Researcher: The surface to cover is a mostly helical face of a DUF5678 domain-containing protein from Planctomycetota. It mixes acidic side chains with a lysine and a valine, and a proline-containing loop lies alongside. The binder is a nanobody. These are the sequences.

Target: MDPQAYRENRAKFPLRELAKYQGQWVAFSLDGARIIASSEDLGTLDKLIVERGENPEQVALERIDLDDVCLGGAELR

Starting nanobody: QVQLQESGGGLVQAGGSLRLSCAVSGITFSDYWFYWYRQAPGKQRELVAIIRSTGNTIYADSAKGRFTISRDNTKNTVYLQMDNLKPEDTAVYYCNAWKLKDNYWGQGTQVTVSS

In silico complex, binder last:
Amino acid sequence: MDPQAYRENRAKFPLRELAKYQGQWVAFSLDGARIIASSEDLGTLDKLIVERGENPEQVALERIDLDDVCLGGAELR
Amino acid sequence: QVQLQESGGGLVQAGGSLRLSCAVSGITFSDYWFYWYRQAPGKQRELVAIIRSTGNTIYADSAKGRFTISRDNTKNTVYLQMDNLKPEDTAVYYCNAWKLKDNYWGQGTQVTVSS
Repeated sequence: MDPQAYRENRAKFPLRELAKYQGQWVAFSLDGARIIASSEDLGTLDKLIVERGENPEQVALERIDLDDVCLGGAELR
Repeated sequence: QVQLQESGGGLVQAGGSLRLSCAVSGITFSDYWFYWYRQAPGKQRELVAIIRSTGNTIYADSAKGRFTISRDNTKNTVYLQMDNLKPEDTAVYYCNAWKLKDNYWGQGTQVTVSS
């Protein structure tokens, strides 16, 4: 995994897109550019990654917790 | 006939330890990934730990630093070593064997942690 490429691509996801995953674990591709799967449960996520033809040992896992950012109250679309 | 038989549960005082075992037959054990889940009364079943066929492990936050999952491919057995047990660990613990499209569950073993 290239940590710099991951950070650059991962940062391209807008907060409004990530808000859809609040409270979930998300599996990103190792380059940070794609969301592979998500679930509230790590065990379910592990299985979903394989069912989608990916290797769960070759993903980056993040729990999406945006509570420190006021998504609905300060930023309107 | 796939069988997952959990054992090693029981009553233990807070701060104590237990080792759960999951004896497995009827599958090619080394090909499967194994999960420990637990379910307390009135709560959703939650993941505790994962051990993949490679031996790679993942722990839920509630288990990190206290619980250790392991597997013994020669005995076809998965273990969960639980240390520094707390009353909130009280639950039925389930062994789950998974390999793409094959998903098997044990009947569970009760763990009760008294204060």

How does the starting nanobody sit on that face, and how is a mutation judged?

Modeller: Each mutation is judged by how a structure prediction model rates the interface with and without it. Structures and outcomes alike are computed, not measured, so whether any design really binds is unknown. Numbering runs sequentially along each chain.

In the starting model, the binder's Tyr35, Ile50 and Arg52 gather around the target's Asp46, and Trp33 lies across Asp46, Val50 and Pro56. From the third binding loop (CDR3), Asn96 hydrogen-bonds to the target's Lys47, while Trp98 and Leu100 cover Val50 and Glu51. The framework adds Tyr37, bonded to Asp41, and Leu47, resting on Leu42 and Gly43. This is the first working design.

Researcher: Take Leu100Gln, in CDR3. It swaps a greasy side chain for a polar one of similar length. What happens?

Modeller: The calculation is indifferent: the candidate rates about the same, and the working design stays as it is. Leu100 packs against the target's Val50 and Glu51, whereas Gln100 only grazes them. Glutamine's polarity may suit Glu51 better than Val50, which could leave little net change.

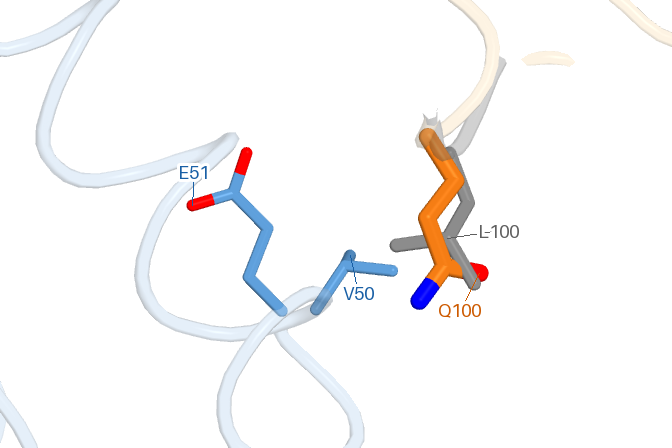
Close-up of Leu100Gln beside the target's Val50 and Glu51, with the old side chain in gray, the new one in orange and the target's residues in blue. Here and below, any dashes link polar atoms that lie close in one sampled model; the text follows the consensus of the predictions, so the two can differ.

Researcher: Next, a pair: Tyr35Thr in the first binding loop (CDR1) and Trp98Asp in CDR3. Both replace an aromatic residue. How does the candidate rate?

Modeller: It is disfavored by the calculation, so neither mutation is kept. Tyr35 packs on the target's Gly43 and Lys47 and hydrogen-bonds to Asp46; Trp98 covers Lys47, Val50 and Glu51. The model gives no reliable placement for either replacement. A likely factor is the loss of aromatic surface at both positions, though the pair can't show which change matters more.

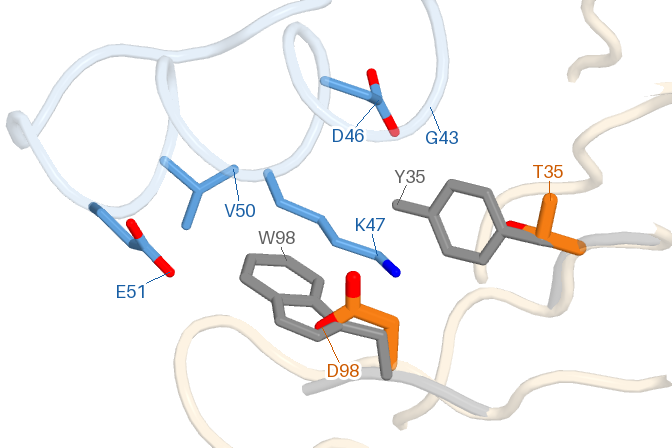
Close-up of Tyr35Thr and Trp98Asp, laid onto the earlier design's pose, near the target's Gly43, Asp46, Lys47, Val50 and Glu51.

Researcher: Now Ile50Pro in the second binding loop (CDR2), together with Asn96Ala in CDR3. What does the calculation say?

Modeller: This candidate is disfavored too, and the working design is unchanged. Ile50 rests against the target's Asp46, and Asn96 hydrogen-bonds to Lys47. Neither new residue is placed with confidence. Alanine's side chain cannot hydrogen-bond, which may contribute, but the proline arrives at the same time and the blame can't be divided.

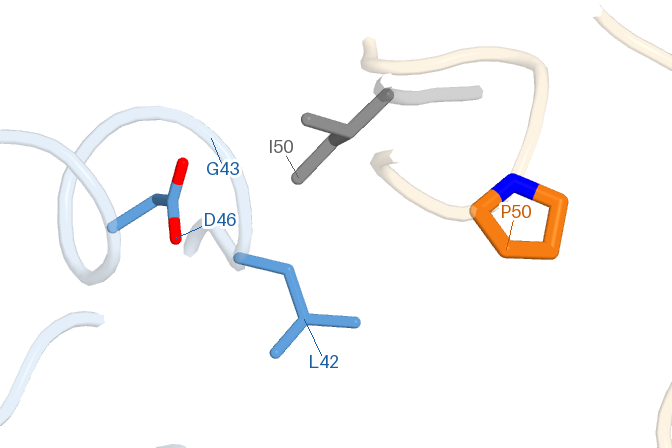
Close-up of Ile50Pro, laid onto the earlier design's pose, near the target's Leu42, Gly43 and Asp46.

Researcher: Consider Ile58Arg, at the end of CDR2, with Asn103Asp, at the end of CDR3. One adds a positive charge and the other a negative one. Is that an improvement?

Modeller: Yes, the pair is favored by the calculation, and both mutations go into the working design. Ile58 has no steady contact with the target; Arg58 hydrogen-bonds to the backbone of Pro56 and packs on Leu61. Asn103 merely brushes the target's Lys47, while Asp103 forms a salt bridge with it. Opposite charges at Lys47 plausibly help, but the mutations came together, so neither earns the credit alone.

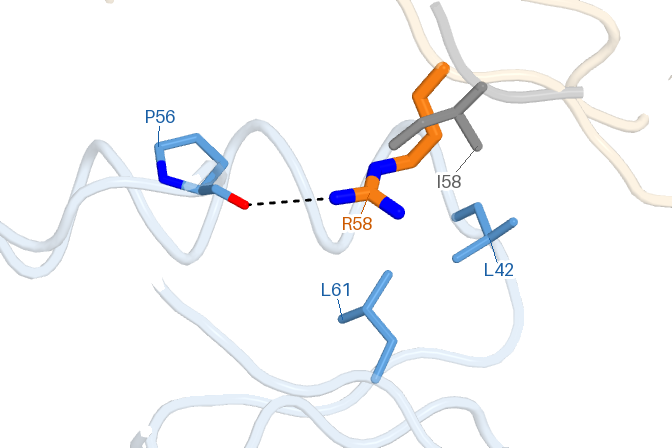
Close-up of Ile58Arg near the target's Leu42, Pro56 and Leu61.

Researcher: On that new background, try Tyr35Asp with Arg52Pro. What becomes of the contacts around Asp46?

Modeller: The candidate is strongly disfavored, and the working design stands. Tyr35 packs on the target's Gly43, Asp46 and Lys47 and hydrogen-bonds to Asp46. Arg52 forms a salt bridge with that same Asp46 and packs on Pro56. No dependable position emerges for either new residue. Together the changes remove a positive charge and add a negative one near an acidic residue, which is probably a poor match.

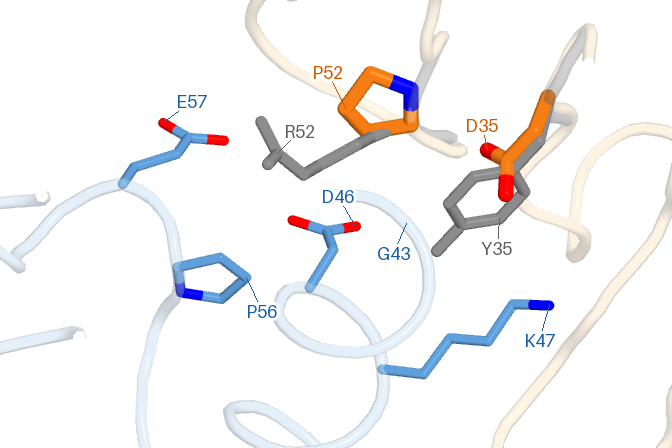
Close-up of Tyr35Asp and Arg52Pro, laid onto the earlier design's pose, near the target's Gly43, Asp46, Lys47, Pro56 and Glu57.

Researcher: Lys99Thr is a single mutation in CDR3, between Trp98 and Leu100. Does it matter?

Modeller: It does: the calculation favors it, and Thr99 joins the working design. Yet neither Lys99 nor Thr99 has a steady contact with the target. The visible difference is next door, where Leu100 now packs on the target's Val50. That may be part of the answer, but the contacts don't fully explain the gain.

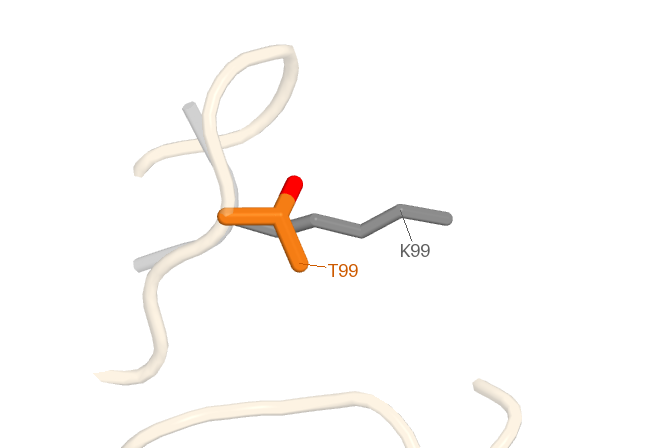
Close-up of Lys99Thr, where no target residue is close enough to be drawn.

Researcher: What about Tyr35Gly with Ile50Thr, which trims side chains in CDR1 and CDR2?

Modeller: Strongly disfavored; nothing is carried forward. Tyr35 supplies packing on the target's Gly43, Asp46 and Lys47 plus a hydrogen bond to Asp46, and Ile50 also packs on Asp46. The replacements have no trustworthy pose. Glycine has no side chain to take over from tyrosine, a probable contributor, although the share owed to Thr50 is unknown.

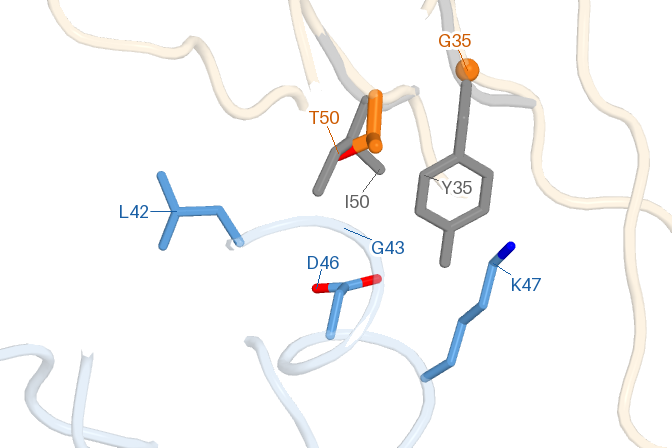
Close-up of Tyr35Gly and Ile50Thr, laid onto the earlier design's pose, near the target's Leu42, Gly43, Asp46 and Lys47.

Researcher: Asn96Leu changes only one CDR3 residue, keeping a similar size but giving up polarity. How does it fare?

Modeller: The calculation disfavors it by a wide margin, and Asn96 remains. In the working design, Asn96 hydrogen-bonds to the target's Lys47. Leucine's side chain cannot make such a bond, which likely explains much of the loss. The model is unsure where Leu96 sits. Because this mutation is alone, the penalty belongs to position 96.

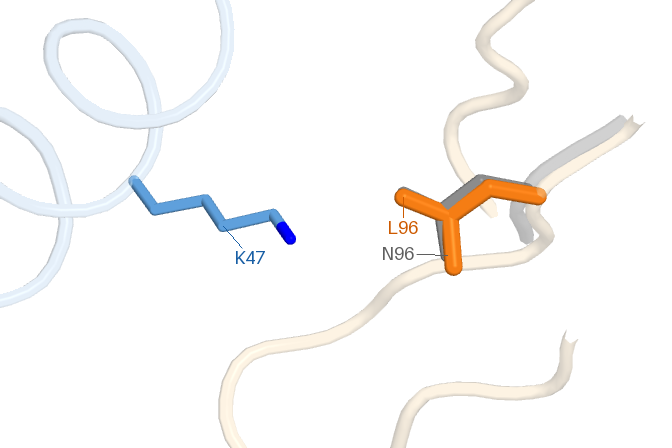
Close-up of Asn96Leu near the target's Lys47.

Researcher: Tyr35Thr returns here, this time with Arg52Tyr. So CDR1 loses an aromatic residue and CDR2 gains one. What is the verdict?

Modeller: This candidate is heavily disfavored, and the working design keeps Tyr35 and Arg52. Those residues meet at the target's Asp46, Tyr35 by packing and a hydrogen bond, Arg52 by a salt bridge; Arg52 also packs on Pro56. Neither Thr35 nor Tyr52 is positioned reliably. Threonine is too small to replace tyrosine's broad ring, one plausible reason, but the two effects remain entangled.

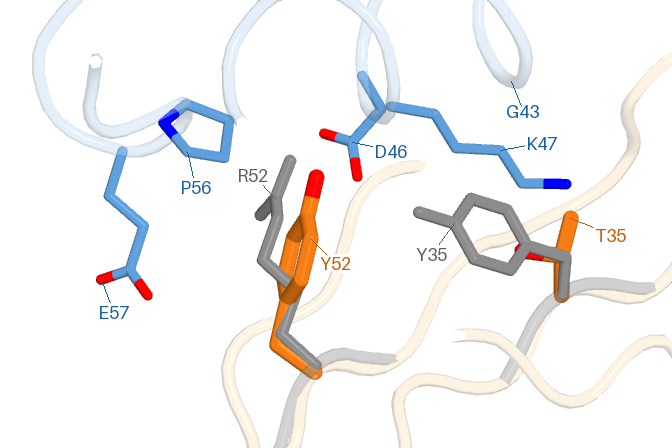
Close-up of Tyr35Thr and Arg52Tyr, laid onto the earlier design's pose, near the target's Gly43, Asp46, Lys47, Pro56 and Glu57.

Researcher: Tyr35Lys and Trp98Phe come as another pair. Lysine could face an acidic residue, and phenylalanine stays aromatic. Is that enough?

Modeller: No, the calculation strongly disfavors the pair, and it is set aside. Tyr35 touches the target's Lys47 as well as Gly43 and Asp46, while Trp98 packs on Lys47 and Val50. Lys35 would bring a positive charge close to Lys47, a possible source of repulsion. With no confident placement for either newcomer, the role of the smaller Phe98 stays open.

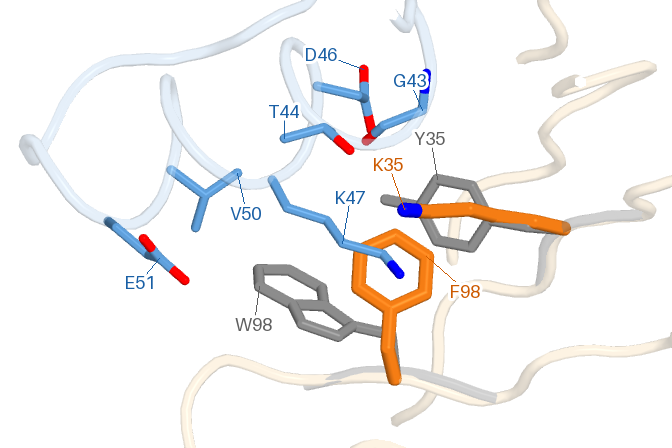
Close-up of Tyr35Lys and Trp98Phe, laid onto the earlier design's pose, near the target's Gly43, Thr44, Asp46, Lys47, Val50 and Glu51.

Researcher: Tyr35Phe is subtler, since it removes only the hydroxyl. Does the working design need it?

Modeller: Apparently so: Tyr35Phe is disfavored, and Tyr35 stays. Phe35 still packs on the target's Gly43 and Lys47 but loses the hydrogen bond to Asp46 and the packing there. Arg58 picks up a salt bridge with Asp46, while Arg52 lets go of Pro56. The missing hydroxyl is the likeliest cause, and the new salt bridge doesn't make up for it.

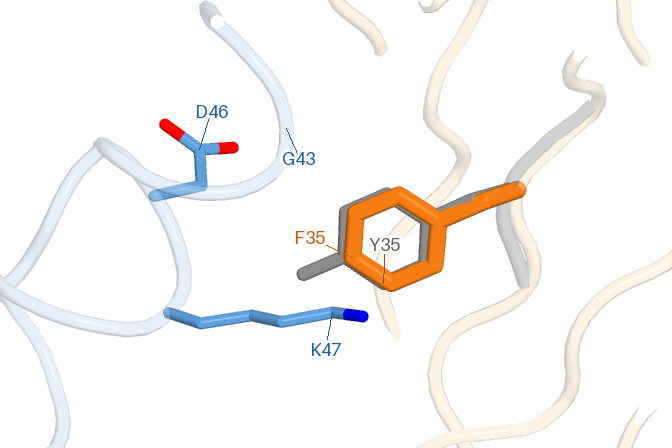
Close-up of Tyr35Phe near the target's Gly43, Asp46 and Lys47.

Researcher: Ile50Met trades one hydrophobic side chain for another in CDR2. Can Met50 stand in?

Modeller: Not according to the calculation, which strongly disfavors it; Ile50 is retained. Met50 still packs on the target's Asp46, so the local contact survives. The losses lie around it: Tyr35 no longer packs on Asp46, Thr54 loses its hydrogen bond to Glu57, and Asn56 stops packing on Glu57. Methionine's longer, more flexible chain may disturb its neighbors.

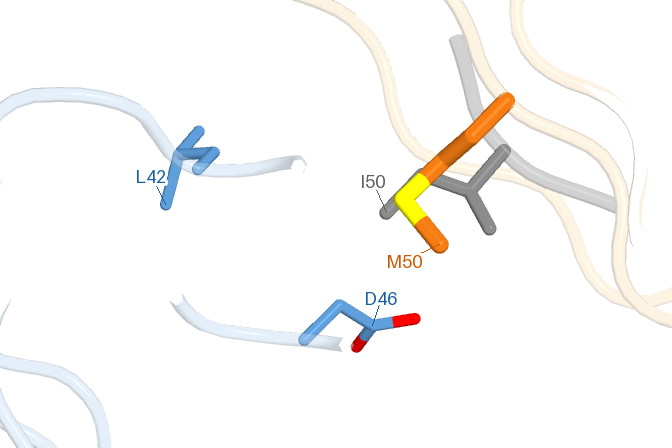
Close-up of Ile50Met near the target's Leu42 and Asp46.

Researcher: Asp103Trp revisits the end of CDR3, replacing a small acidic residue with a large aromatic one. What follows?

Modeller: It is strongly disfavored, and Asp103 is kept. In the current model Asp103 has only a light contact with the target's Lys47, less than the salt bridge seen when it was introduced. Trp103 has no settled position. Losing a negative charge near Lys47 may count against it, though so light a contact hardly accounts for so large an effect.

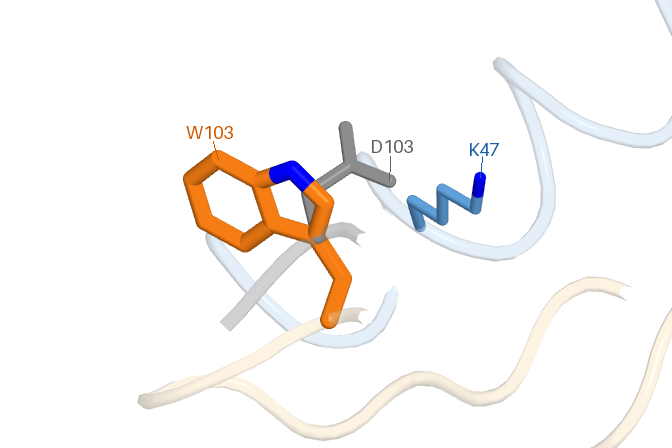
Close-up of Asp103Trp near the target's Lys47.

Researcher: Trp33Asn removes a big aromatic side chain from CDR1. What does that do?

Modeller: The calculation favors it, and Asn33 enters the working design. Trp33 packs on the target's Asp46, Val50 and Pro56, whereas Asn33 makes only a faint contact with Asp46. Elsewhere, Trp98 gains packing on Glu51. That gain looks modest beside what is given up, so the contacts leave the improvement largely unexplained.

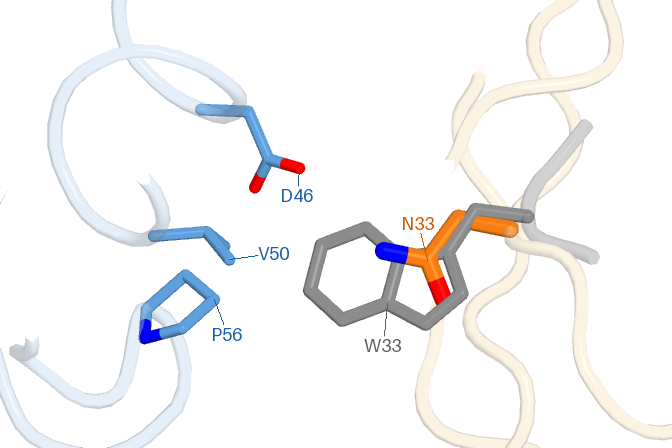
Close-up of Trp33Asn near the target's Asp46, Val50 and Pro56.

Researcher: Trp98Arg puts a positive charge in CDR3, near both Lys47 and Glu51 of the target. Which influence shows?

Modeller: The mutation is strongly disfavored, so Trp98 stays. It packs across the target's Lys47, Val50 and Glu51, and the model finds no convincing position for Arg98. Arginine lacks tryptophan's broad aromatic surface, probably a serious loss here. As a lone change, it ties the penalty directly to position 98.

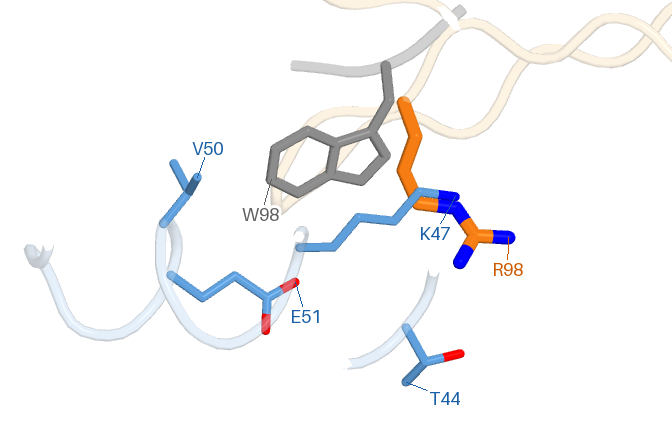
Close-up of Trp98Arg, laid onto the earlier design's pose, near the target's Thr44, Lys47, Val50 and Glu51.

Researcher: Arg52His tests CDR2 with a smaller side chain that can still hydrogen-bond. How does it compare?

Modeller: It is neither favored nor disfavored by the calculation, so the working design keeps Arg52. Arg52 has a salt bridge with the target's Asp46 and packs on Pro56 and Glu57. His52 hydrogen-bonds to Asp46 and packs on Asp46 and Pro56, while Thr54 gains packing on Glu57. Keeping a polar link to Asp46 may be why the change is tolerated.

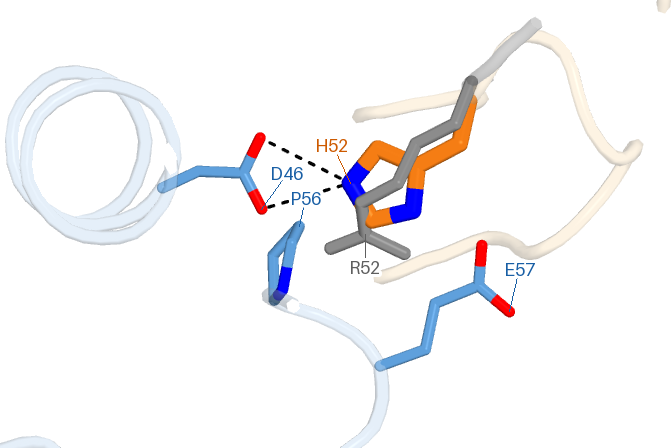
Close-up of Arg52His near the target's Asp46, Pro56 and Glu57.

Researcher: Which design is the overall best, and what does it contain?

Modeller: It is the working design with Trp33Asn, Ile58Arg, Lys99Thr and Asp103 in place of Asn103. The calculation strongly favors it over the starting nanobody, with a confidently predicted interface.

Final nanobody: QVQLQESGGGLVQAGGSLRLSCAVSGITFSDYNFYWYRQAPGKQRELVAIIRSTGNTRYADSAKGRFTISRDNTKNTVYLQMDNLKPEDTAVYYCNAWTLKDDYWGQGTQVTVSS

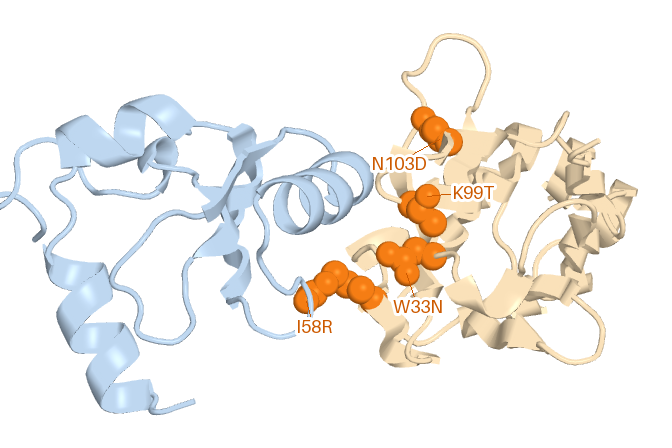
The whole final complex, with the target in pale blue, the binder in pale orange, and the side chains changed from the start, Asn33, Arg58, Thr99 and Asp103, as orange spheres.

Researcher: What, then, does this target want from a binder?

Modeller: The predictions favor a tyrosine at binder position 35, offering both a ring for Gly43 and Lys47 and a hydroxyl for Asp46. Phenylalanine alone shows the hydroxyl's value; the other replacements there fared badly too, but always alongside a second mutation. Position 50 favors isoleucine against Asp46, and even methionine is costly.

Position 52 wants a polar side chain that can engage Asp46: arginine and histidine rate alike, while proline and tyrosine were tried only with changes at Tyr35. Position 96 favors asparagine, bonded to Lys47, over leucine. Position 98 favors tryptophan across Lys47, Val50 and Glu51; arginine fails there by itself.

Around the rim, Arg58 reaches Pro56 and Leu61, and Asp103 suits the neighborhood of Lys47. They arrived together, so their separate worth is unsettled, though tryptophan at 103 is clearly disfavored. Position 100 tolerates leucine or glutamine, at least in the starting design.

What the predictions advise against is stripping the polar partners from Asp46 and Lys47, or the aromatic surface from position 98. Nor is more contact always better: Trp33Asn is favored despite losing packing, and Lys99Thr without touching the target at all.